Mutating a nanobody against an NlpE OB domain protein

The target is the NlpE C-terminal OB domain-containing protein from Flavobacteriaceae.

Target sequence: MKKIVTLLLFIAFVSCKTDQGKPFTGGFVYYADAAVFQVGNAIHGVVLNDKVTEIANQAKAFQKEPTDMVQVEVLGELIPKGANEEGWPYKLKINKVISVTALAQNKNDVIKLGK

Starting nanobody, our first template, numbered sequentially along its chain: EVQLVESGGGLVQPGGSLRLSCAASGRISRIVAMAWYRQAPGKGRELVAGIFFLGATNYADSVKGRFTISRDNAKNTLYLQMNSLRPEDTAVYYCVAATSFRYPNNPFSPRAYDYWGQGTLVTVSS

The predicted pose of the binder on its target:
């Protein structure tokens, strides 16, 4: 009885968070009026909304260059691109921003091919 | 300003291999993506393989499992290892780079890339 009630309370809290979509953690950059989100080797477009602006403003504290990615944790959903739409196969619609931090690894220099 | 110089093209028999190189030089800036494009006679330019953002790679379906993109950051050089070559791989291959993403959500458009090499011809023929 007591364990069942406690378990139901934990399930209820998790259910409330899932109403805003799934958790995503990865690299994010907003640049030139577009945004991308990278999880491992997968790259997604990002639906532009007020959450993107929120992240972009917070990201400035961690960026040395405008193209630096930051680490972001969000709740959202992946939406396939339209059949006739160009671009990454999926777009992330961000419903909630959980955190914006510096990348855990110093990987922003990896895409810098010149010196 | 960035300059890109391709090498390694040539004539090869079907089933053969080539390795393309692209040396980046000049006044160095932050590069956010590098890729190989190709243009076959009478066709539009198409993305072959790319390295994007935090090192993510992407390949055209027609070359998956046969081609491998890689880089050597110490030499500022991008590579394309092309194995199991076929006549339909015949094209001019271009090394490309973006220092700003004009179309970050569509790097498959040739217009997304600021810098283009002169191209190297790959001919796959008996």
């Amino acid at each position: 009885m007591k364990k069942i009630v406690t378990l139901l309370l934990f399930i209820a809290f998790v259910s409330c968070k899932t109403d805003q979509g799934k958790p995503f953690t990865g690299g994010f950059v907003y640049y030139a009026d577009a945004a991308v989100f990278q999880v491992g080797n997968a790259i997604h477009g990002v639906v532009l909304n007020d959450k993107v602006t929120e992240i972009a403003n917070q990201a400035k504290a961690f960026q040395k260059e405008p193209t630096d990615m930051v680490q972001v944790e969000v709740l959202g959903e992946l939406i396939p691109k339209g059949a006739n739409e160009e671009g990454w196969p999926y777009k992330l619609k961000i419903n909630k921003v959980i955190s914006v931090t510096a990348l855990a690894q110093n990987k922003n220099d990896v895409i810098k091919l010149g010196k | 300003e960035v300059q890109l110089v391709e090498s390694g093209g040539g004539l090869v028999q079907p089933g053969g291999s080539l390795r393309l190189s692209c040396a980046a030089s000049g006044r160095i800036s932050r590069i956010v993506a590098m890729a190989w494009y190709r243009q076959a006679p009478g066709k539009g330019r198409e993305l072959v393989a790319g390295i994007f953002f935090l090192g993510a790679t992407n390949y055209a379906d027609s070359v998956k499992g046969r081609f491998t993109i890689s880089r050597d950051n110490a030499k500022n050089t991008l590579y394309l290892q092309m194995n199991s070559l076929r006549p339909e791989d015949t094209a001019v291959y271009y090394c490309v780079a973006a220092t700003s993403f004009r179309y970050p959500n569509n790097p498959f458009s040739p217009r997304a890339y600021d810098y283009w090499g002169q191209g190297t011809l790959v001919t796959v023929s008996s």

All structures and changes in binding described here are computed, and none has been checked by measurement.

V32→L, in the nanobody's CDR1, makes a better binder than the template. Agree or disagree? Agree, it is predicted to bind better. Valine only grazes the target's T67, while leucine rests against it, so the extra reach probably fills a gap. The binder's F53 also picks up the target's W88. This variant becomes the template.

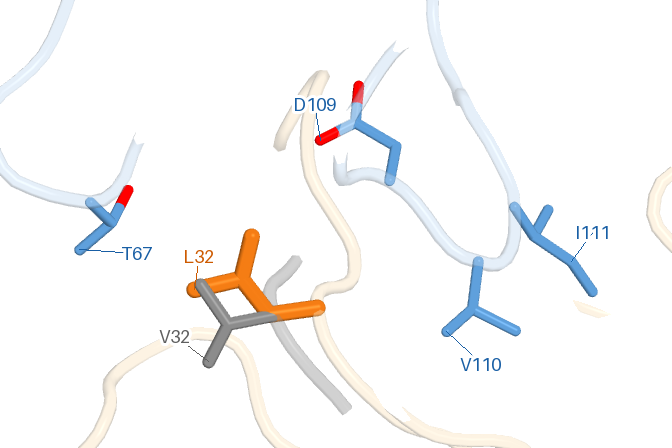
V32→L, with the old side chain in gray, the new one in orange, and target residues T67, D109, V110 and I111 in blue. The close-ups each come from a single predicted structure, whose polar contacts are dashed; some don't hold up in repeat predictions, and the text doesn't count them.

Would R30→Y, also in CDR1, hurt the binder's grip? Yes, it is predicted to weaken binding. Arginine forms salt bridges with the target's D68 and D109. Tyrosine instead hydrogen bonds to the target's E65 and lies against P66, T67, V110 and K112. That broader contact apparently cannot replace a positive charge beside the aspartates, and R30 stays.

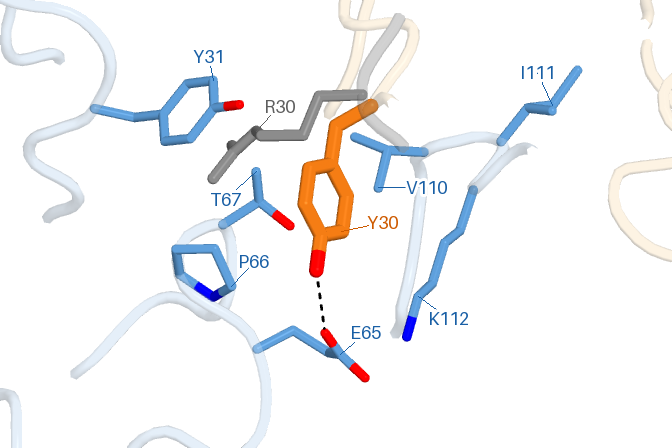
R30→Y near target residues E65, P66, T67, V110 and K112, with the old binder laid onto the new pose.

Suppose someone swaps in F53→N, in CDR2. Is that an upgrade? No, a predicted downgrade. Phenylalanine touches the target's V36, I43, M69 and W88, and asparagine keeps only M69. The neighboring binder residue L54 also loses its backbone hydrogen bond to the target's Q38. A small polar group seems ill suited to this hydrophobic patch.

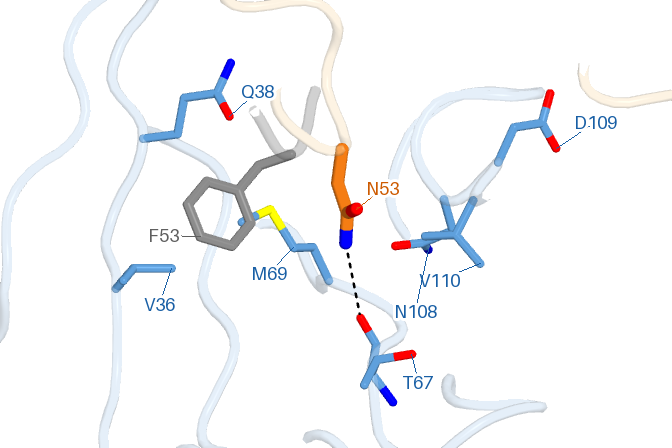
F53→N with target residues including V36, Q38 and M69.

Say that L54→I, in CDR2, improves on the template. Do you agree? You should disagree, as predicted binding is far worse. Leucine lies against the target's Q38, M69, L103 and N108, with its backbone bonded to Q38. The variant cannot be placed reliably on the target, so its contacts are unknown. Isoleucine branches closer to the backbone, which may spoil the fit.

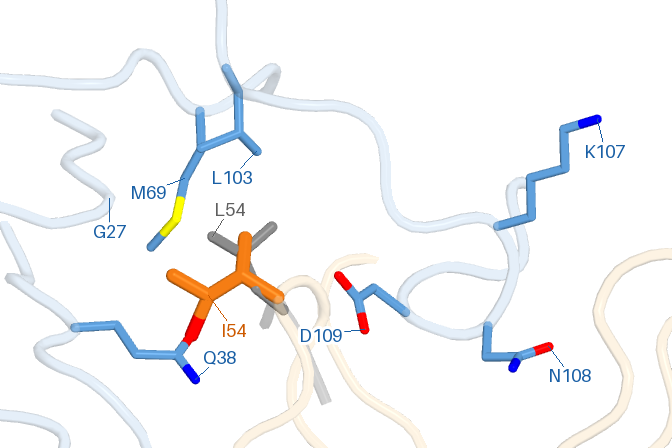
L54→I among target residues Q38, M69, L103 and N108.

Would I31→F, in CDR1, loosen the hold on the target? Yes, severely, according to the prediction. Isoleucine contacts the target's I111 and L113, while its backbone pairs with that of V110 and I111. With phenylalanine, no trustworthy model of the complex emerges. Perhaps the bulky ring keeps the backbones too far apart to hydrogen bond.

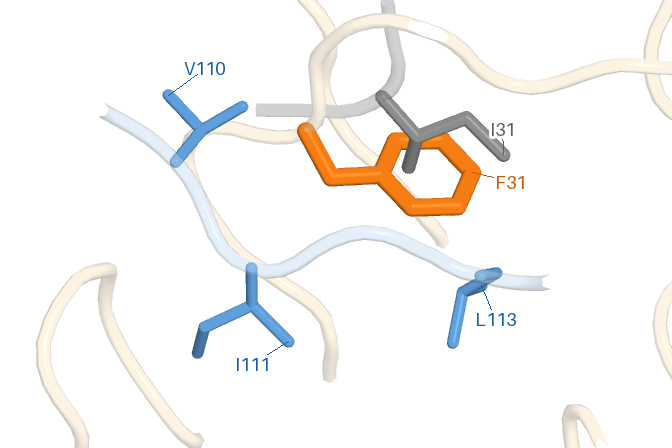
I31→F beside target residues V110, I111 and L113.

Suppose we make A56→T in CDR2. Would binding benefit? No, this is a large computed downgrade. Alanine nestles against the target's Q38, N41 and I43, whereas the threonine variant has no dependable binding position. A plausible reading is that there is room for a methyl group and little more.

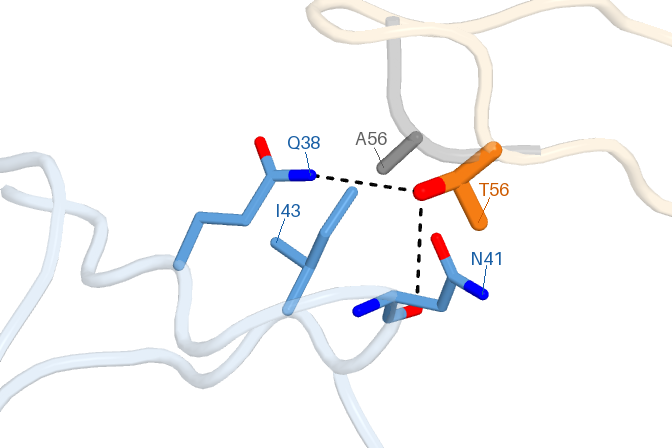
A56→T beside target residues Q38, N41 and I43.

N106→E, in CDR3, gives a better binder than the template. True or false? False, it is modelled to bind worse. Asparagine hydrogen bonds to the target's E86. Glutamate stays in contact but loses that bond, as one might expect when an amide donor gives way to a negative charge facing another.

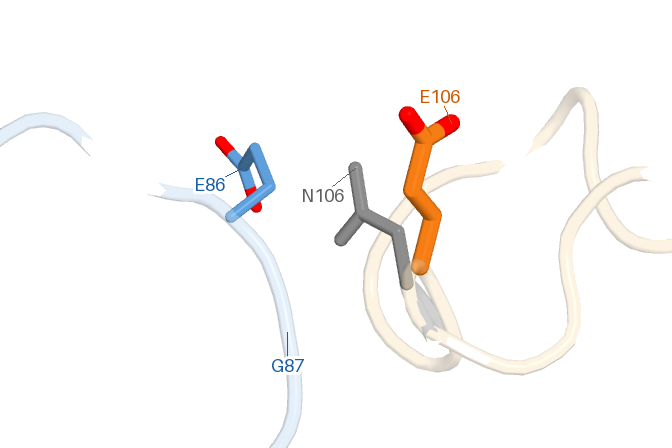
N106→E next to target residues E86 and G87.

Would L54→G, in CDR2, hurt the grip? Yes, predicted binding falls sharply. Glycine removes the side chain that meets the target's M69 and L103 and frees up the backbone, and no reliable arrangement is left to inspect. Taken with the isoleucine trial, this suggests that both the bulk and the shape of leucine matter.

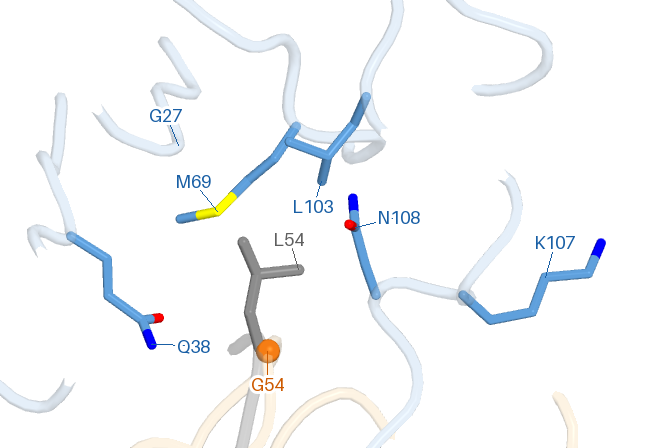
L54→G near target residues Q38, M69, L103 and N108, with the variant laid onto the earlier design's pose.

Imagine S100→N in CDR3. Is that an upgrade? Yes, a predicted upgrade. Neither residue touches the target steadily, so direct contact does not explain it. Elsewhere, the binder's T57 gains a hydrogen bond to the target's N41, and the binder's N105 meets A34 and pairs backbones with W88, although F53 leaves that tryptophan. The effect may run through loop shape. N100 joins L32 in the template.

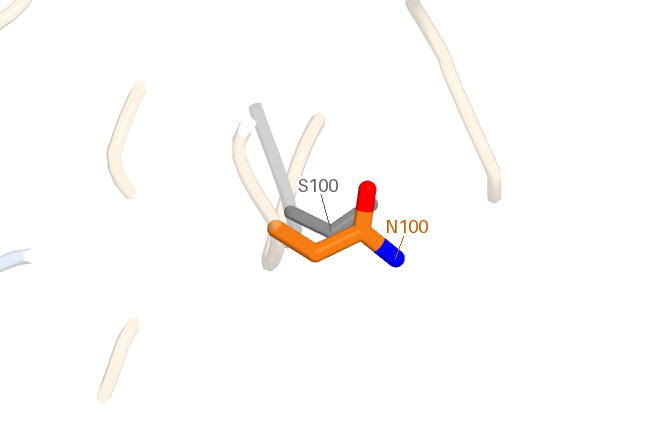
S100→N, with no target residue close enough to be drawn.

R102→W, in CDR3, beats this new template. Agree or disagree? Disagree, it is expected to bind worse. Arginine just brushes the target's A32, and tryptophan finds no lasting partner. The binder's T57 loses its new hydrogen bond, while A56 and N105 slip off the target's Q38 and A34, respectively. The cost therefore looks indirect.

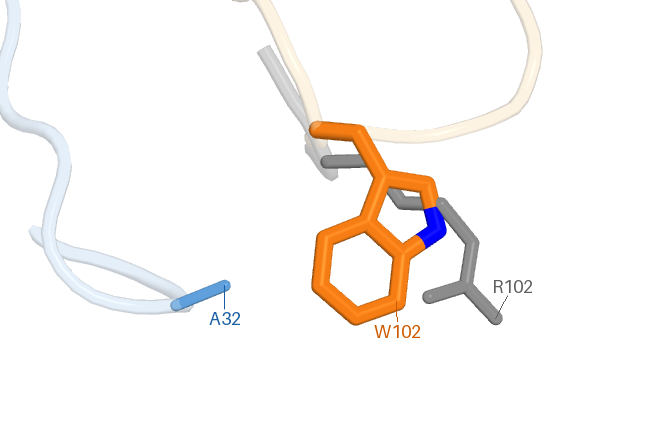
R102→W near the target's A32.

Would F52→I, in CDR2, weaken the grip? No, predicted binding holds about steady. Phenylalanine leans on the target's I43 and W88, whereas isoleucine only skims Q38 and I43. The binder's P104 gains the target's A32, but other contacts disappear, so the contacts do not readily explain the tolerance. The template keeps F52.

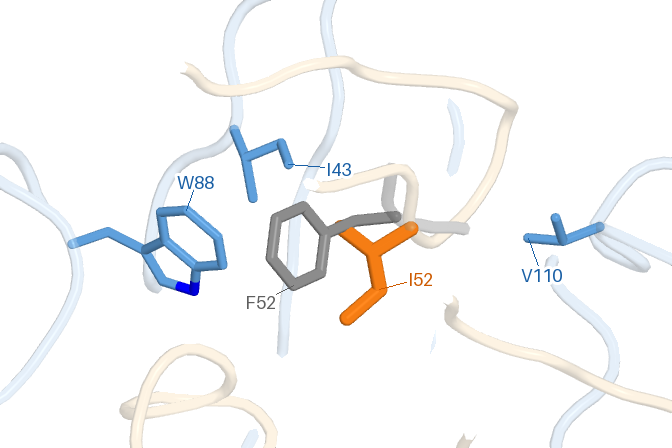
F52→I with target residues I43, W88 and V110.

Suppose someone puts I51→F into CDR2. Would that be a step up? Yes, binding is predicted to improve. Both side chains contact the target's V110. Farther away, the binder's F101 gains a backbone hydrogen bond to the target's Y31 and P104 settles against that tyrosine, while framework residue R71 loses its bond to the backbone of the target's D109. The larger ring may subtly reseat the binder. F51 enters the template.

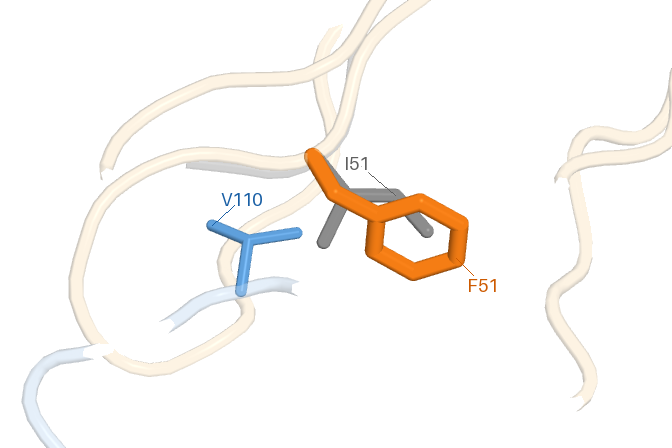
I51→F beside the target's V110.

P107→F, in CDR3, makes a stronger binder. Would you agree? The prediction disagrees: it binds far worse. Either residue touches the target's W88, but the new F101 hydrogen bond and P104 contact with the target's Y31 both vanish, even as F101 and F108 find other packing. Proline's rigidity probably helps hold the loop in shape.

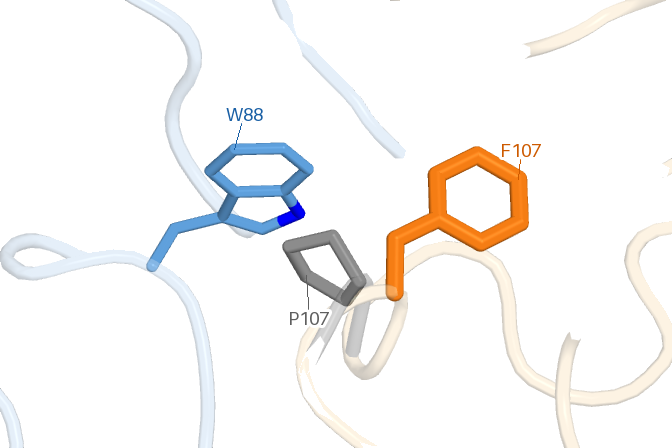
P107→F beside the target's W88.

Would F51→L, in CDR2, cost the binder some grip? Yes, modelled binding weakens. Leucine lacks the ring's steady contact with the target's V110. The binder's R71 regains its bond to D109 on the target, but F101 loses its bond to Y31. This partial reversal of the I51→F changes supports a positioning role for phenylalanine, which stays.

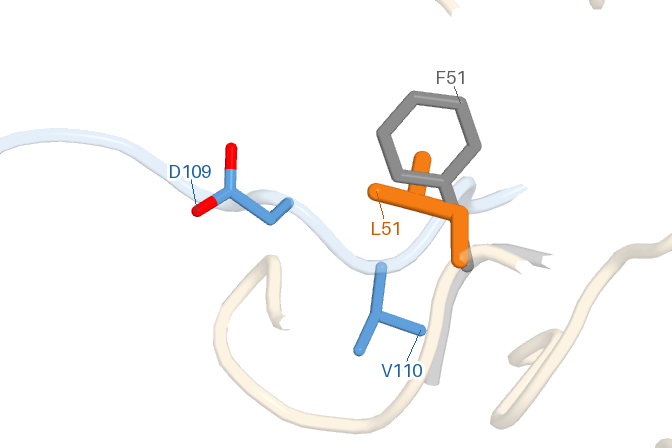
F51→L near target residues D109 and V110.

What if we swap in N106→G, in CDR3? Is that an upgrade? No, a steep predicted downgrade. The hydrogen bond to the target's E86 goes, and glycine hardly reaches G87 and W88. Over in CDR1, R30 loses its salt bridge to the target's D109, and I31 its backbone pairing with V110. A looser CDR3 may unsettle the wider interface.

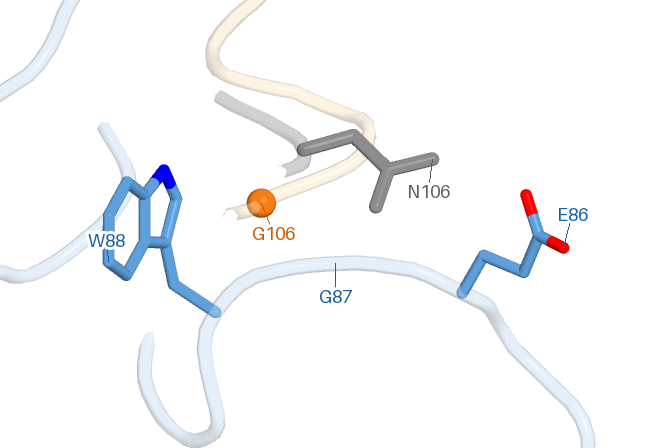
N106→G with target residues E86, G87 and W88.

F53→S, in CDR2, outdoes the template. Agree or disagree? Disagree, computed binding is far worse. Serine keeps the target's M69 and makes hydrogen bonds with Q38 and N108, but gives up V36 and I43. The binder's L54, T57 and F101 lose hydrogen bonds too. As with asparagine, polarity seems a poor substitute for covering the hydrophobic patch.

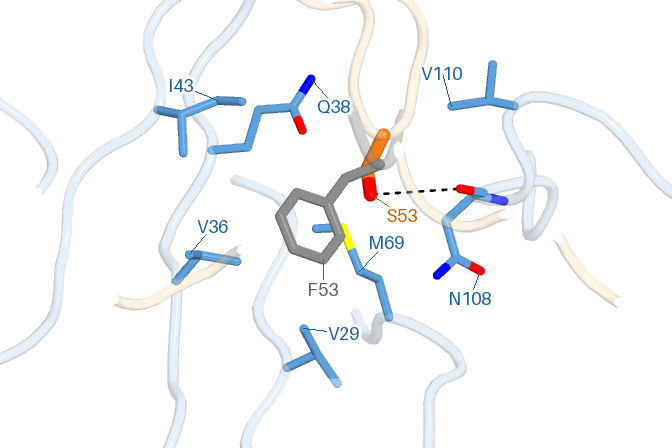
F53→S among target residues V36, Q38, I43, M69 and N108.

Would N106→F, in CDR3, harm binding? Yes, the predicted loss is large. Phenylalanine makes a backbone hydrogen bond to the target's W88 but abandons asparagine's contacts with E86 and G87. Glutamate, glycine and phenylalanine differ greatly, yet all lose the hydrogen bond to E86, which points to that bond as a reason to keep asparagine.

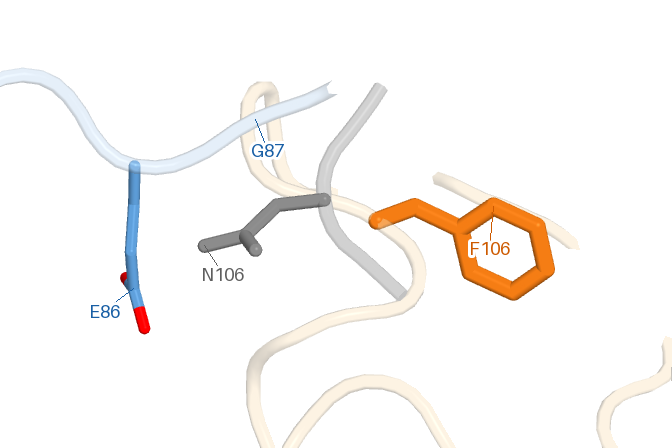
N106→F next to target residues E86 and G87.

Suppose the mutation is P104→F, in CDR3. Would that be an improvement? No, it is a predicted step down. Proline sits against the target's Y31, A32 and A34, while phenylalanine touches V29, A34, V36 and T67. Its own backbone bond to the target's W88 survives, but the binder's N105 and F101 lose theirs to W88 and Y31. The new packing apparently comes at the price of loop geometry.

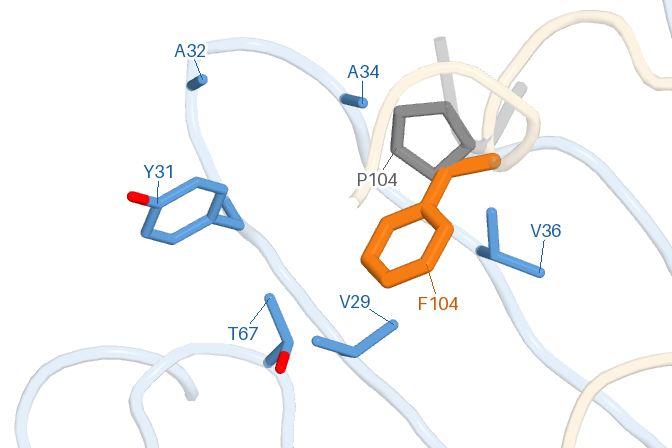
P104→F among target residues V29, Y31, A32, A34, V36 and T67.

The best design overall carries V32→L + I51→F + S100→N. It is predicted to bind far better than the starting nanobody, and its interface is modelled with confidence.

Final sequence: EVQLVESGGGLVQPGGSLRLSCAASGRISRILAMAWYRQAPGKGRELVAGFFFLGATNYADSVKGRFTISRDNAKNTLYLQMNSLRPEDTAVYYCVAATNFRYPNNPFSPRAYDYWGQGTLVTVSS

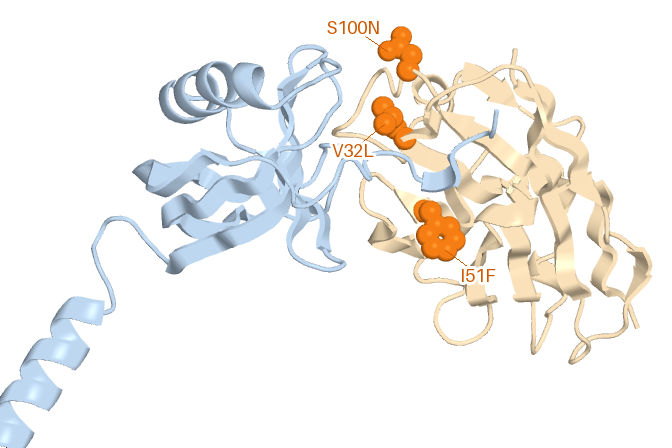
The whole final complex, with the target in pale blue, the binder in pale orange and the side chains that differ from the start as orange spheres.

So what does this target want from a binder? In CDR1, the predictions favor a positive R30 facing the target's D68 and D109, isoleucine at 31 where the backbone pairs with the target's V110, and leucine at 32 to reach T67. In CDR2, they favor phenylalanine at 51 against the target's V110 and at 53 over V36, I43 and M69, along with leucine specifically at 54 and a small alanine at 56. Position 52 accepts isoleucine about as well as phenylalanine.

In CDR3, the predictions favor prolines at 104 and 107 around the target's W88, asparagine at 106 to hydrogen bond with E86, and asparagine at 100, which seems to help indirectly. They argue against small polar residues at 53, an acid or glycine at 106, and aromatic replacements at 30, 31, 102, 104, 106 or 107. Added bulk tends to be disfavored wherever it displaces the salt bridges and hydrogen bonds already in place.